# A nanobody against ribosome hibernation promoting factor

The surface this binder covers is mostly a face of beta strands, where greasy side chains lie among polar and charged ones. It belongs to the bacterial ribosome hibernation promoting factor.

Target sequence: MVQSRVVNLNITFRNTESTEAIKTYAQEKISNCLKKYIHHDVEVYLVLLIEKNRHIADISFHVDGADFTCKEESENLYASIDKLVSALGNQMRKHKEKLTSHHAQR

Starting nanobody: QVQLVESGGGVVQAGGSLRLSCAASGSTDGIYAMAWYRQAPGNVRRLVAAIRLDDGKTNYEDSVRGRFTISRDNAENTVSLQMNSLKPEDTAIYYCNVLFLDTDDPPFKFSWGQGTQVTVSS

Backbone model:
Amino acid sequence: MVQSRVVNLNITFRNTESTEAIKTYAQEKISNCLKKYIHHDVEVYLVLLIEKNRHIADISFHVDGADFTCKEESENLYASIDKLVSALGNQMRKHKEKLTSHHAQR
Amino acid sequence: QVQLVESGGGVVQAGGSLRLSCAASGSTDGIYAMAWYRQAPGNVRRLVAAIRLDDGKTNYEDSVRGRFTISRDNAENTVSLQMNSLKPEDTAIYYCNVLFLDTDDPPFKFSWGQGTQVTVSS
Repeated sequence: MVQSRVVNLNITFRNTESTEAIKTYAQEKISNCLKKYIHHDVEVYLVLLIEKNRHIADISFHVDGADFTCKEESENLYASIDKLVSALGNQMRKHKEKLTSHHAQR
Repeated sequence: QVQLVESGGGVVQAGGSLRLSCAASGSTDGIYAMAWYRQAPGNVRRLVAAIRLDDGKTNYEDSVRGRFTISRDNAENTVSLQMNSLKPEDTAIYYCNVLFLDTDDPPFKFSWGQGTQVTVSS
């Protein structure tokens, strides 16, 4: 079976052109981030949006009992995807550490 | 506020079929995708099938591919899961999931049903 297809990435473009370059970039960056934490199929939704000089990347998915959402913006979509992947990696790491969660001690 | 009601669960013999249904009511504007997840005892909730509403694209986890079919009735904001050739390992609580894409902040929102039990006996 396809070994590297843990992530099914659904990309929606708003107020911007869809290009193969940015689709490939987003797919590789997000897949590489999520493969560190997810070892089964996950449905992932990404919106790439441009409003004036704001380039927004917004991602959402459910995995391992939690809903994940993350939104980042920058002056270009590639930079926004980079910031998104960094923030997402932090969220995924914190989720994996669930046994030491502050919510469990409240 | 959206409410999701699952139905169609129950007990069935291995090899049998069930059809799950999930009706969305209340604030249903902006539904972007609908999905079924399942949670077996002692496990985490995992994807079973999803359908994107903008183009109807579907995705299935490998173990159900060819046996399960997700479909949506556009007029009724209802998603269904036809489950054929059921196996004991399909036993789980099945949850309906709706993903909203709103133009406001935050743009994505998940809503979950309460779950419906499916038990497949040998």

Numbering runs sequentially along each chain, not by an antibody scheme. Every structure and outcome here is computed, and none is measured. Substitutions are always in the binder, and each trial is made from, and compared with, the best design so far.

## T103L

Thr103, in CDR3, has no steady hold on the target. Does T103L make this a weaker binder? Not weaker, just equivalent in the prediction. Leu103 rests against target Arg14, while binder Asp105 loses its salt bridge to target Lys71. The two effects may cancel, and Thr103 stays.

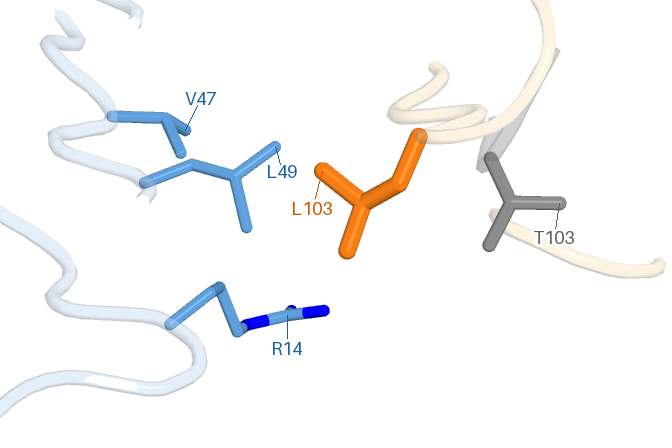
T103L near target Arg14, Val47 and Leu49, with the old side chain gray, the new one orange and target residues blue. Each close-up shows one of several predicted models, with close polar atoms joined by dashes; the text follows the consensus of the predictions, so the two can differ.

## F110T

Phe110, in CDR3, lies against target Ser60, Phe61 and Asp67. What happens to binding with F110T? It is predicted to get far weaker, and no reliable pose emerges. This design seems to depend on the broad ring, which a small threonine cannot replace.

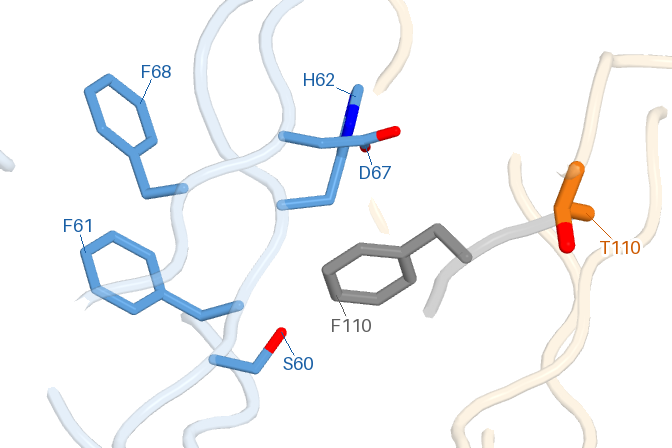
F110T laid onto the earlier pose, beside target Ser60, Phe61 and Asp67.

## P107F

Pro107, in CDR3, touches target Asp58. Would P107F hurt? No, the model suggests no real effect. Phe107 reaches target Ile56 and Lys71 as well as Asp58, but the Asp105 salt bridge goes, as does binder Asn59's contact with target Asn8. Losses elsewhere may offset the extra packing.

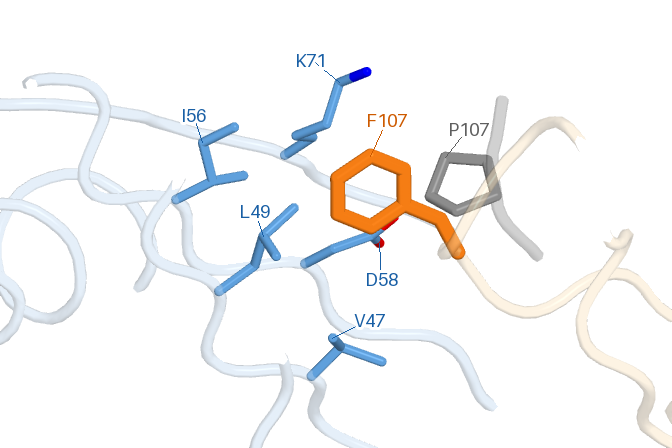
P107F with target Ile56, Asp58 and Lys71.

## Y32R

Tyr32, in CDR1, hydrogen-bonds to target Thr12 and leans on target Tyr45. If we can only afford improvements, does Y32R qualify? It doesn't; predicted binding is flat. Arg32 sits near the like charge of target Arg14, and the Asp105 salt bridge disappears. That so little changes suggests the tyrosine is dispensable.

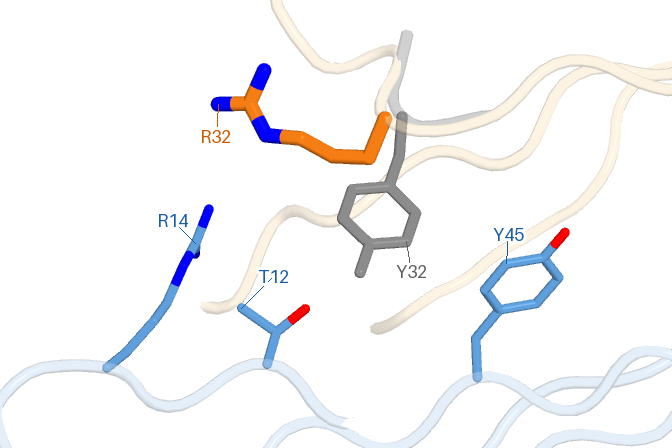
Y32R with target Thr12, Arg14 and Tyr45.

## F110Y

F110Y adds a hydroxyl to the ring lying on target Ser60, Phe61 and Asp67. Is this a stronger binder? No, it is predicted to be weaker. Tyr110 hydrogen-bonds to the backbone of target Phe61 and His62 and touches both, along with Asp67. Contact with Ser60 and the Asp105 salt bridge are lost. Perhaps the new bonds fail to repay the cost of taking the hydroxyl out of water.

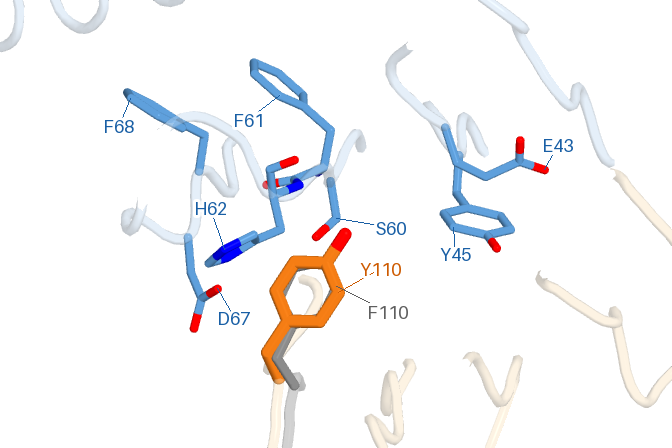
F110Y with target Ser60, Phe61, His62 and Asp67.

## L99G

Leu99, in CDR3, presses on target Tyr45. Should L99G go into affinity maturation? No; it seems to undermine modelled binding severely, leaving no trustworthy pose. Glycine probably uncovers the target's ring and loosens the base of the loop.

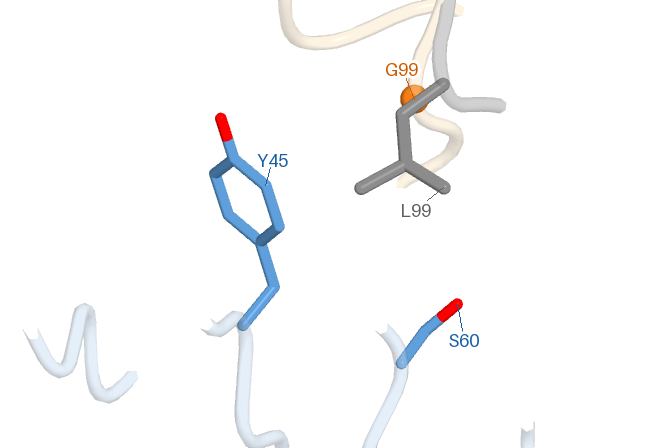
L99G laid onto the earlier pose, beside target Tyr45 and Ser60.

## F110L

F110L puts a branched hydrocarbon where Phe110 meets target Ser60, Phe61 and Asp67. Does it weaken the binder? Yes, greatly, by prediction, and the model cannot place it with confidence. Greasiness alone appears insufficient: with the loop as it stands, phenylalanine beats all three alternatives tried.

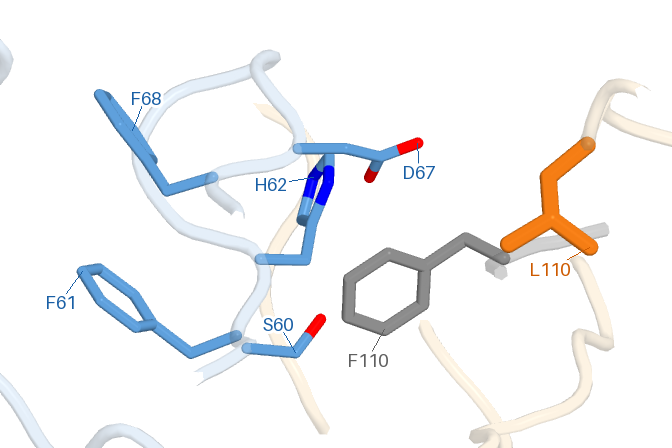
F110L laid onto the earlier pose, beside target Ser60, Phe61 and Asp67.

## L101Y, P106L and P107R

In CDR3, Leu101 touches target Arg14, Pro106 has no steady partner, and Pro107 touches target Asp58. What happens with L101Y, P106L and P107R together? Predicted binding improves, and this becomes the best design so far.

The backbone of Leu106 hydrogen-bonds to target Lys71. Tyr101 makes no lasting contact, and Arg107 only grazes target Asp58 and Thr69. The Asp105 salt bridge goes, and binder Phe108 leaves target Tyr45 and Ser60. Removing two prolines may let the loop settle differently, but no single substitution can take the credit.

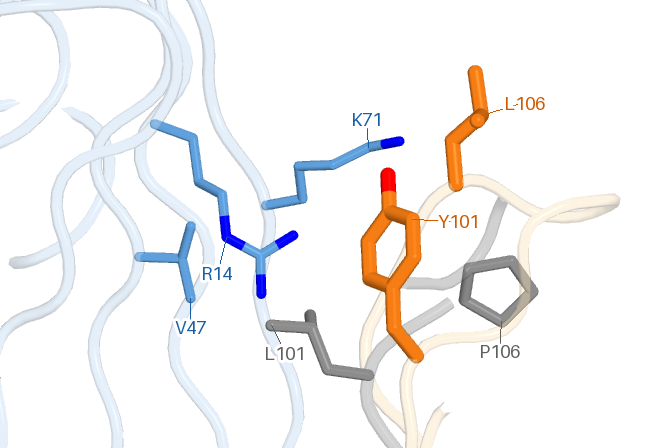
L101Y and P106L with target Arg14, Val47 and Lys71.

## A33G, L99G and L106Y

Ala33 in CDR1 and Leu99 both touch target Tyr45, while Leu106 bonds to target Lys71. Would A33G, L99G and L106Y hurt? Yes, they are predicted to hurt badly.

Gly33 scarcely reaches Tyr45, Gly99 lets go, and Tyr106 merely brushes target Asp58 and Lys71. Binder Tyr32 gains a hydrogen bond to target Arg14, and Phe108 regains target Ser60, without rescuing the design. L99G is a likely contributor, given its effect alone.

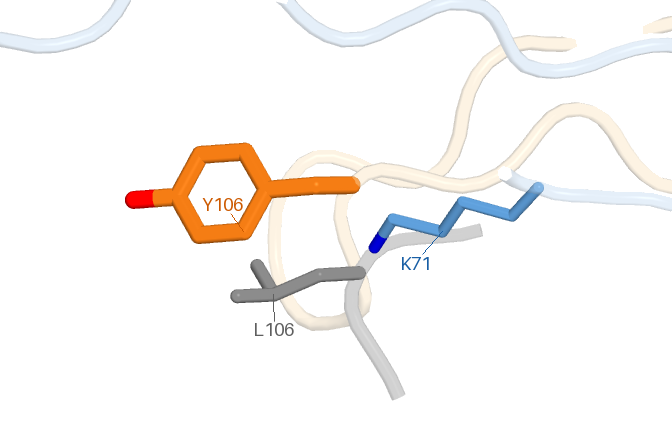
L106Y beside target Lys71.

## L106I

Leu106 holds target Lys71 through its backbone. On a budget for improvements only, does L106I qualify? It doesn't; computed binding is level. Ile106 keeps the same hydrogen bond, as we might expect when the side chain takes no part in it. Leucine stays.

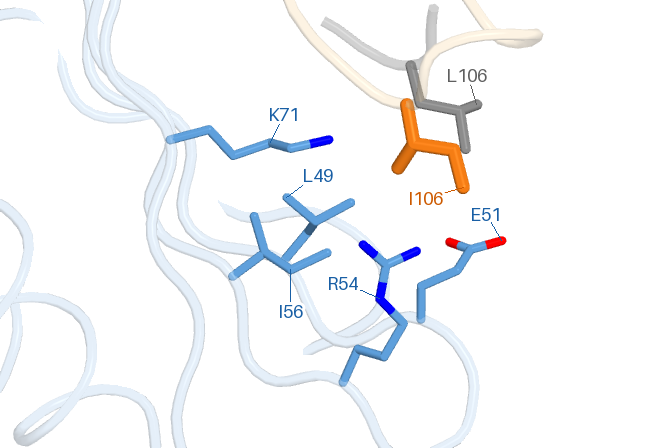
L106I with target Leu49, Ile56 and Lys71.

## N59A, L99G and F108Q

Asn59, in CDR2, hydrogen-bonds to target Glu43, while Leu99 and Phe108 cover target Tyr45 and Val47, respectively. Do N59A, L99G and F108Q give a stronger binder? No, a far weaker one in the prediction, with no dependable pose. A polar partner and two greasy side chains vanish together. Since L99G alone was so damaging, we cannot judge the other two.

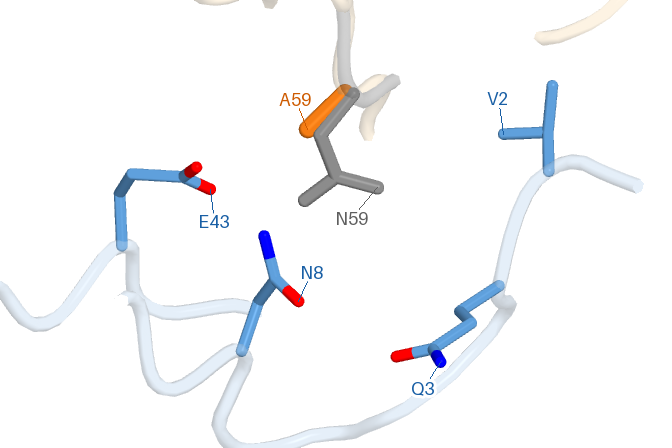
N59A laid onto the earlier pose, near target Asn8 and Glu43.

## L99P

L99P puts a compact ring where Leu99 meets target Tyr45. Should it go into affinity maturation? It is optional; predicted binding seems unaffected, and Leu99 stays.

Pro99 still touches Tyr45. Binder Tyr101 reaches target Val47, and Phe108 gains target Tyr45 and a backbone hydrogen bond to Ser60, while binder Trp112 loses its bond to target Asp67. Proline apparently supplies the nonpolar contact that glycine lacks.

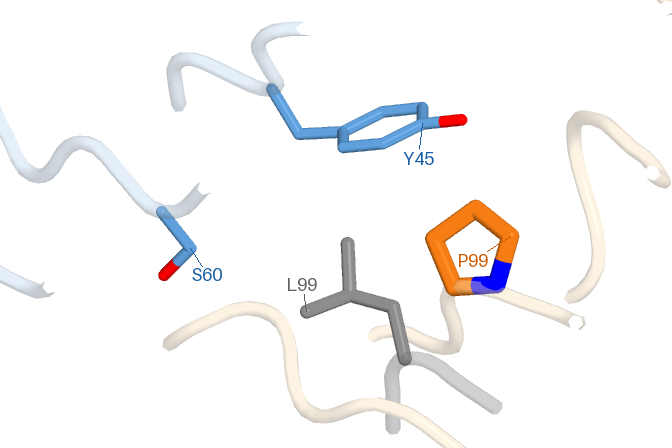
L99P with target Tyr45 and Ser60.

## F110T in the altered loop

Phe110 still lies on target Ser60, Phe61 and Asp67. Does F110T make this version a weaker binder? Not weaker; stronger, in fact, by prediction, and it becomes the best design so far.

Thr110 hardly touches Asp67, but binder Tyr101 now settles on target Val47 and Asp58, and Leu106 on target Leu49. The smaller residue may let the altered loop lean toward those strands. The substitution that was ruinous earlier helps once positions 101, 106 and 107 have changed.

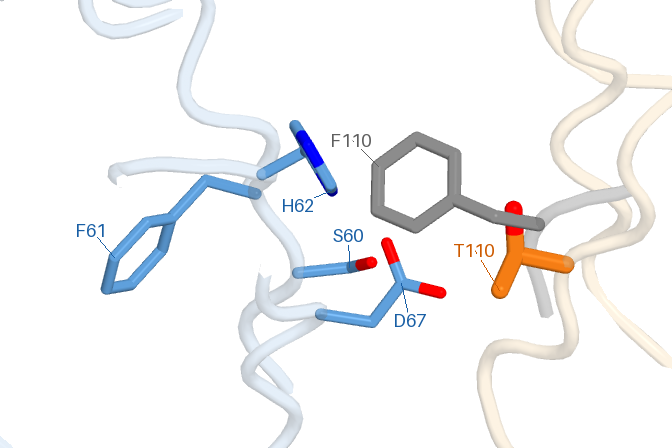
F110T with target Ser60, Phe61 and Asp67.

## L99P alongside Thr110

Leu99 remains against target Tyr45. What happens with L99P now? Nothing really; modelled binding is roughly unchanged, so we keep leucine.

Pro99 preserves the contact, and binder Leu47 gains target Asp41. Hydrogen bonds from binder Tyr32 to target Thr12 and from the Asp105 backbone to target Lys71 disappear, as does a like-charge approach of binder Arg65 to target Arg5. Covering Tyr45 again seems sufficient.

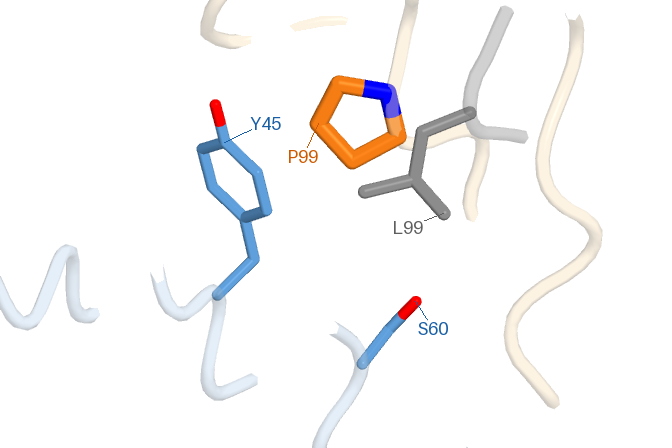
L99P beside target Tyr45 and Ser60.

## D104R

Asp104, in CDR3, has no steady target partner. Would reversing its charge with D104R hurt? No, the prediction shows no real effect. Arg104 finds no partner either, so the charge probably faces solvent. Asp104 stays.

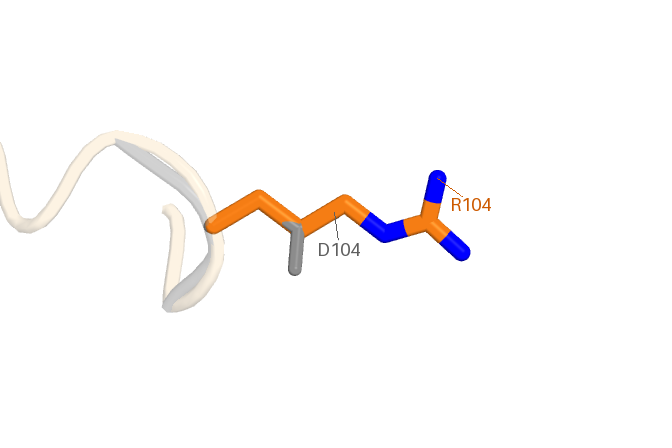
D104R, with no target residue close enough to draw.

## Y32L

Tyr32 hydrogen-bonds to target Thr12 and rests on both Thr12 and Tyr45. If only improvements earn a place, does Y32L qualify? It does; predicted binding goes up, and we keep it.

Leu32 only skims target Thr12, Arg14 and Val47. Elsewhere, binder Tyr101 gains a hydrogen bond to target Asp58, and Glu61 touches target Asp41. The Arg65–Arg5 approach, the Asp105 backbone bond and Phe108's contact with target Leu46 all go. Leucine's own contacts do not explain the gain; a smaller side chain may let its neighbours seat better.

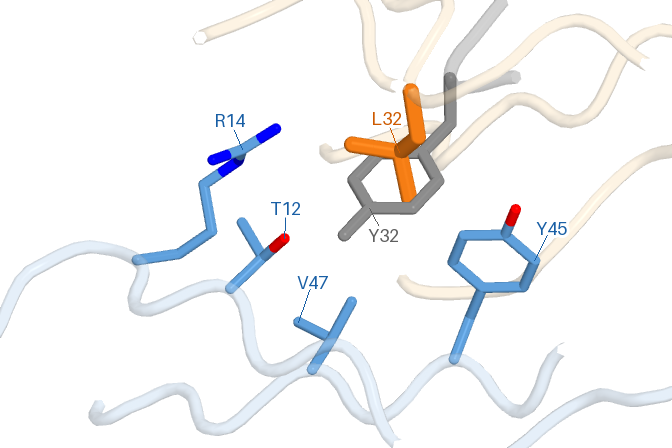
Y32L with target Thr12, Arg14, Tyr45 and Val47.

## What this target wants

The best design overall carries Y32L, L101Y, P106L, P107R and F110T. It is predicted to bind far better than the starting nanobody, with a confidently modelled interface.

Final nanobody: QVQLVESGGGVVQAGGSLRLSCAASGSTDGILAMAWYRQAPGNVRRLVAAIRLDDGKTNYEDSVRGRFTISRDNAENTVSLQMNSLKPEDTAIYYCNVLFYDTDDLRFKTSWGQGTQVTVSS

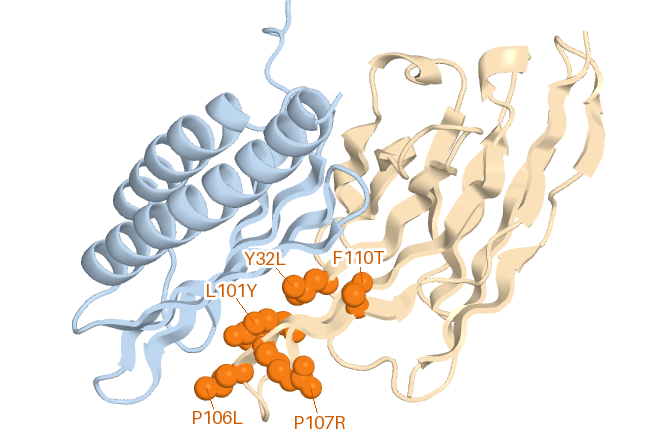
The final complex, with the target pale blue, the binder pale orange and the changed side chains as orange spheres.

The predictions favor nonpolar cover for target Tyr45, Val47 and Leu49. Binder position 99 should offer leucine or proline to Tyr45, with Ala33 alongside. The rings of binder Tyr101 and Phe108 cover Val47, and Tyr101 also bonds to target Asp58. Binder Leu106 touches Leu49 and holds target Lys71 through its backbone, a bond isoleucine also made.

Around this patch, binder Arg52, Asn59 and Arg46 hydrogen-bond to target Asn10, Glu43 and His40, respectively, and binder Tyr37 and Trp112 rest on target His62. None of these was tested alone.

The predictions favor leucine over tyrosine at binder position 32 in the final setting. Position 110 depends on its loop, preferring phenylalanine in the original and threonine in the altered one. Avoid glycine at 99, expect little from charge at 104 or the Asp105 salt bridge, and do not assume that a substitution with more contacts of its own will improve predicted binding.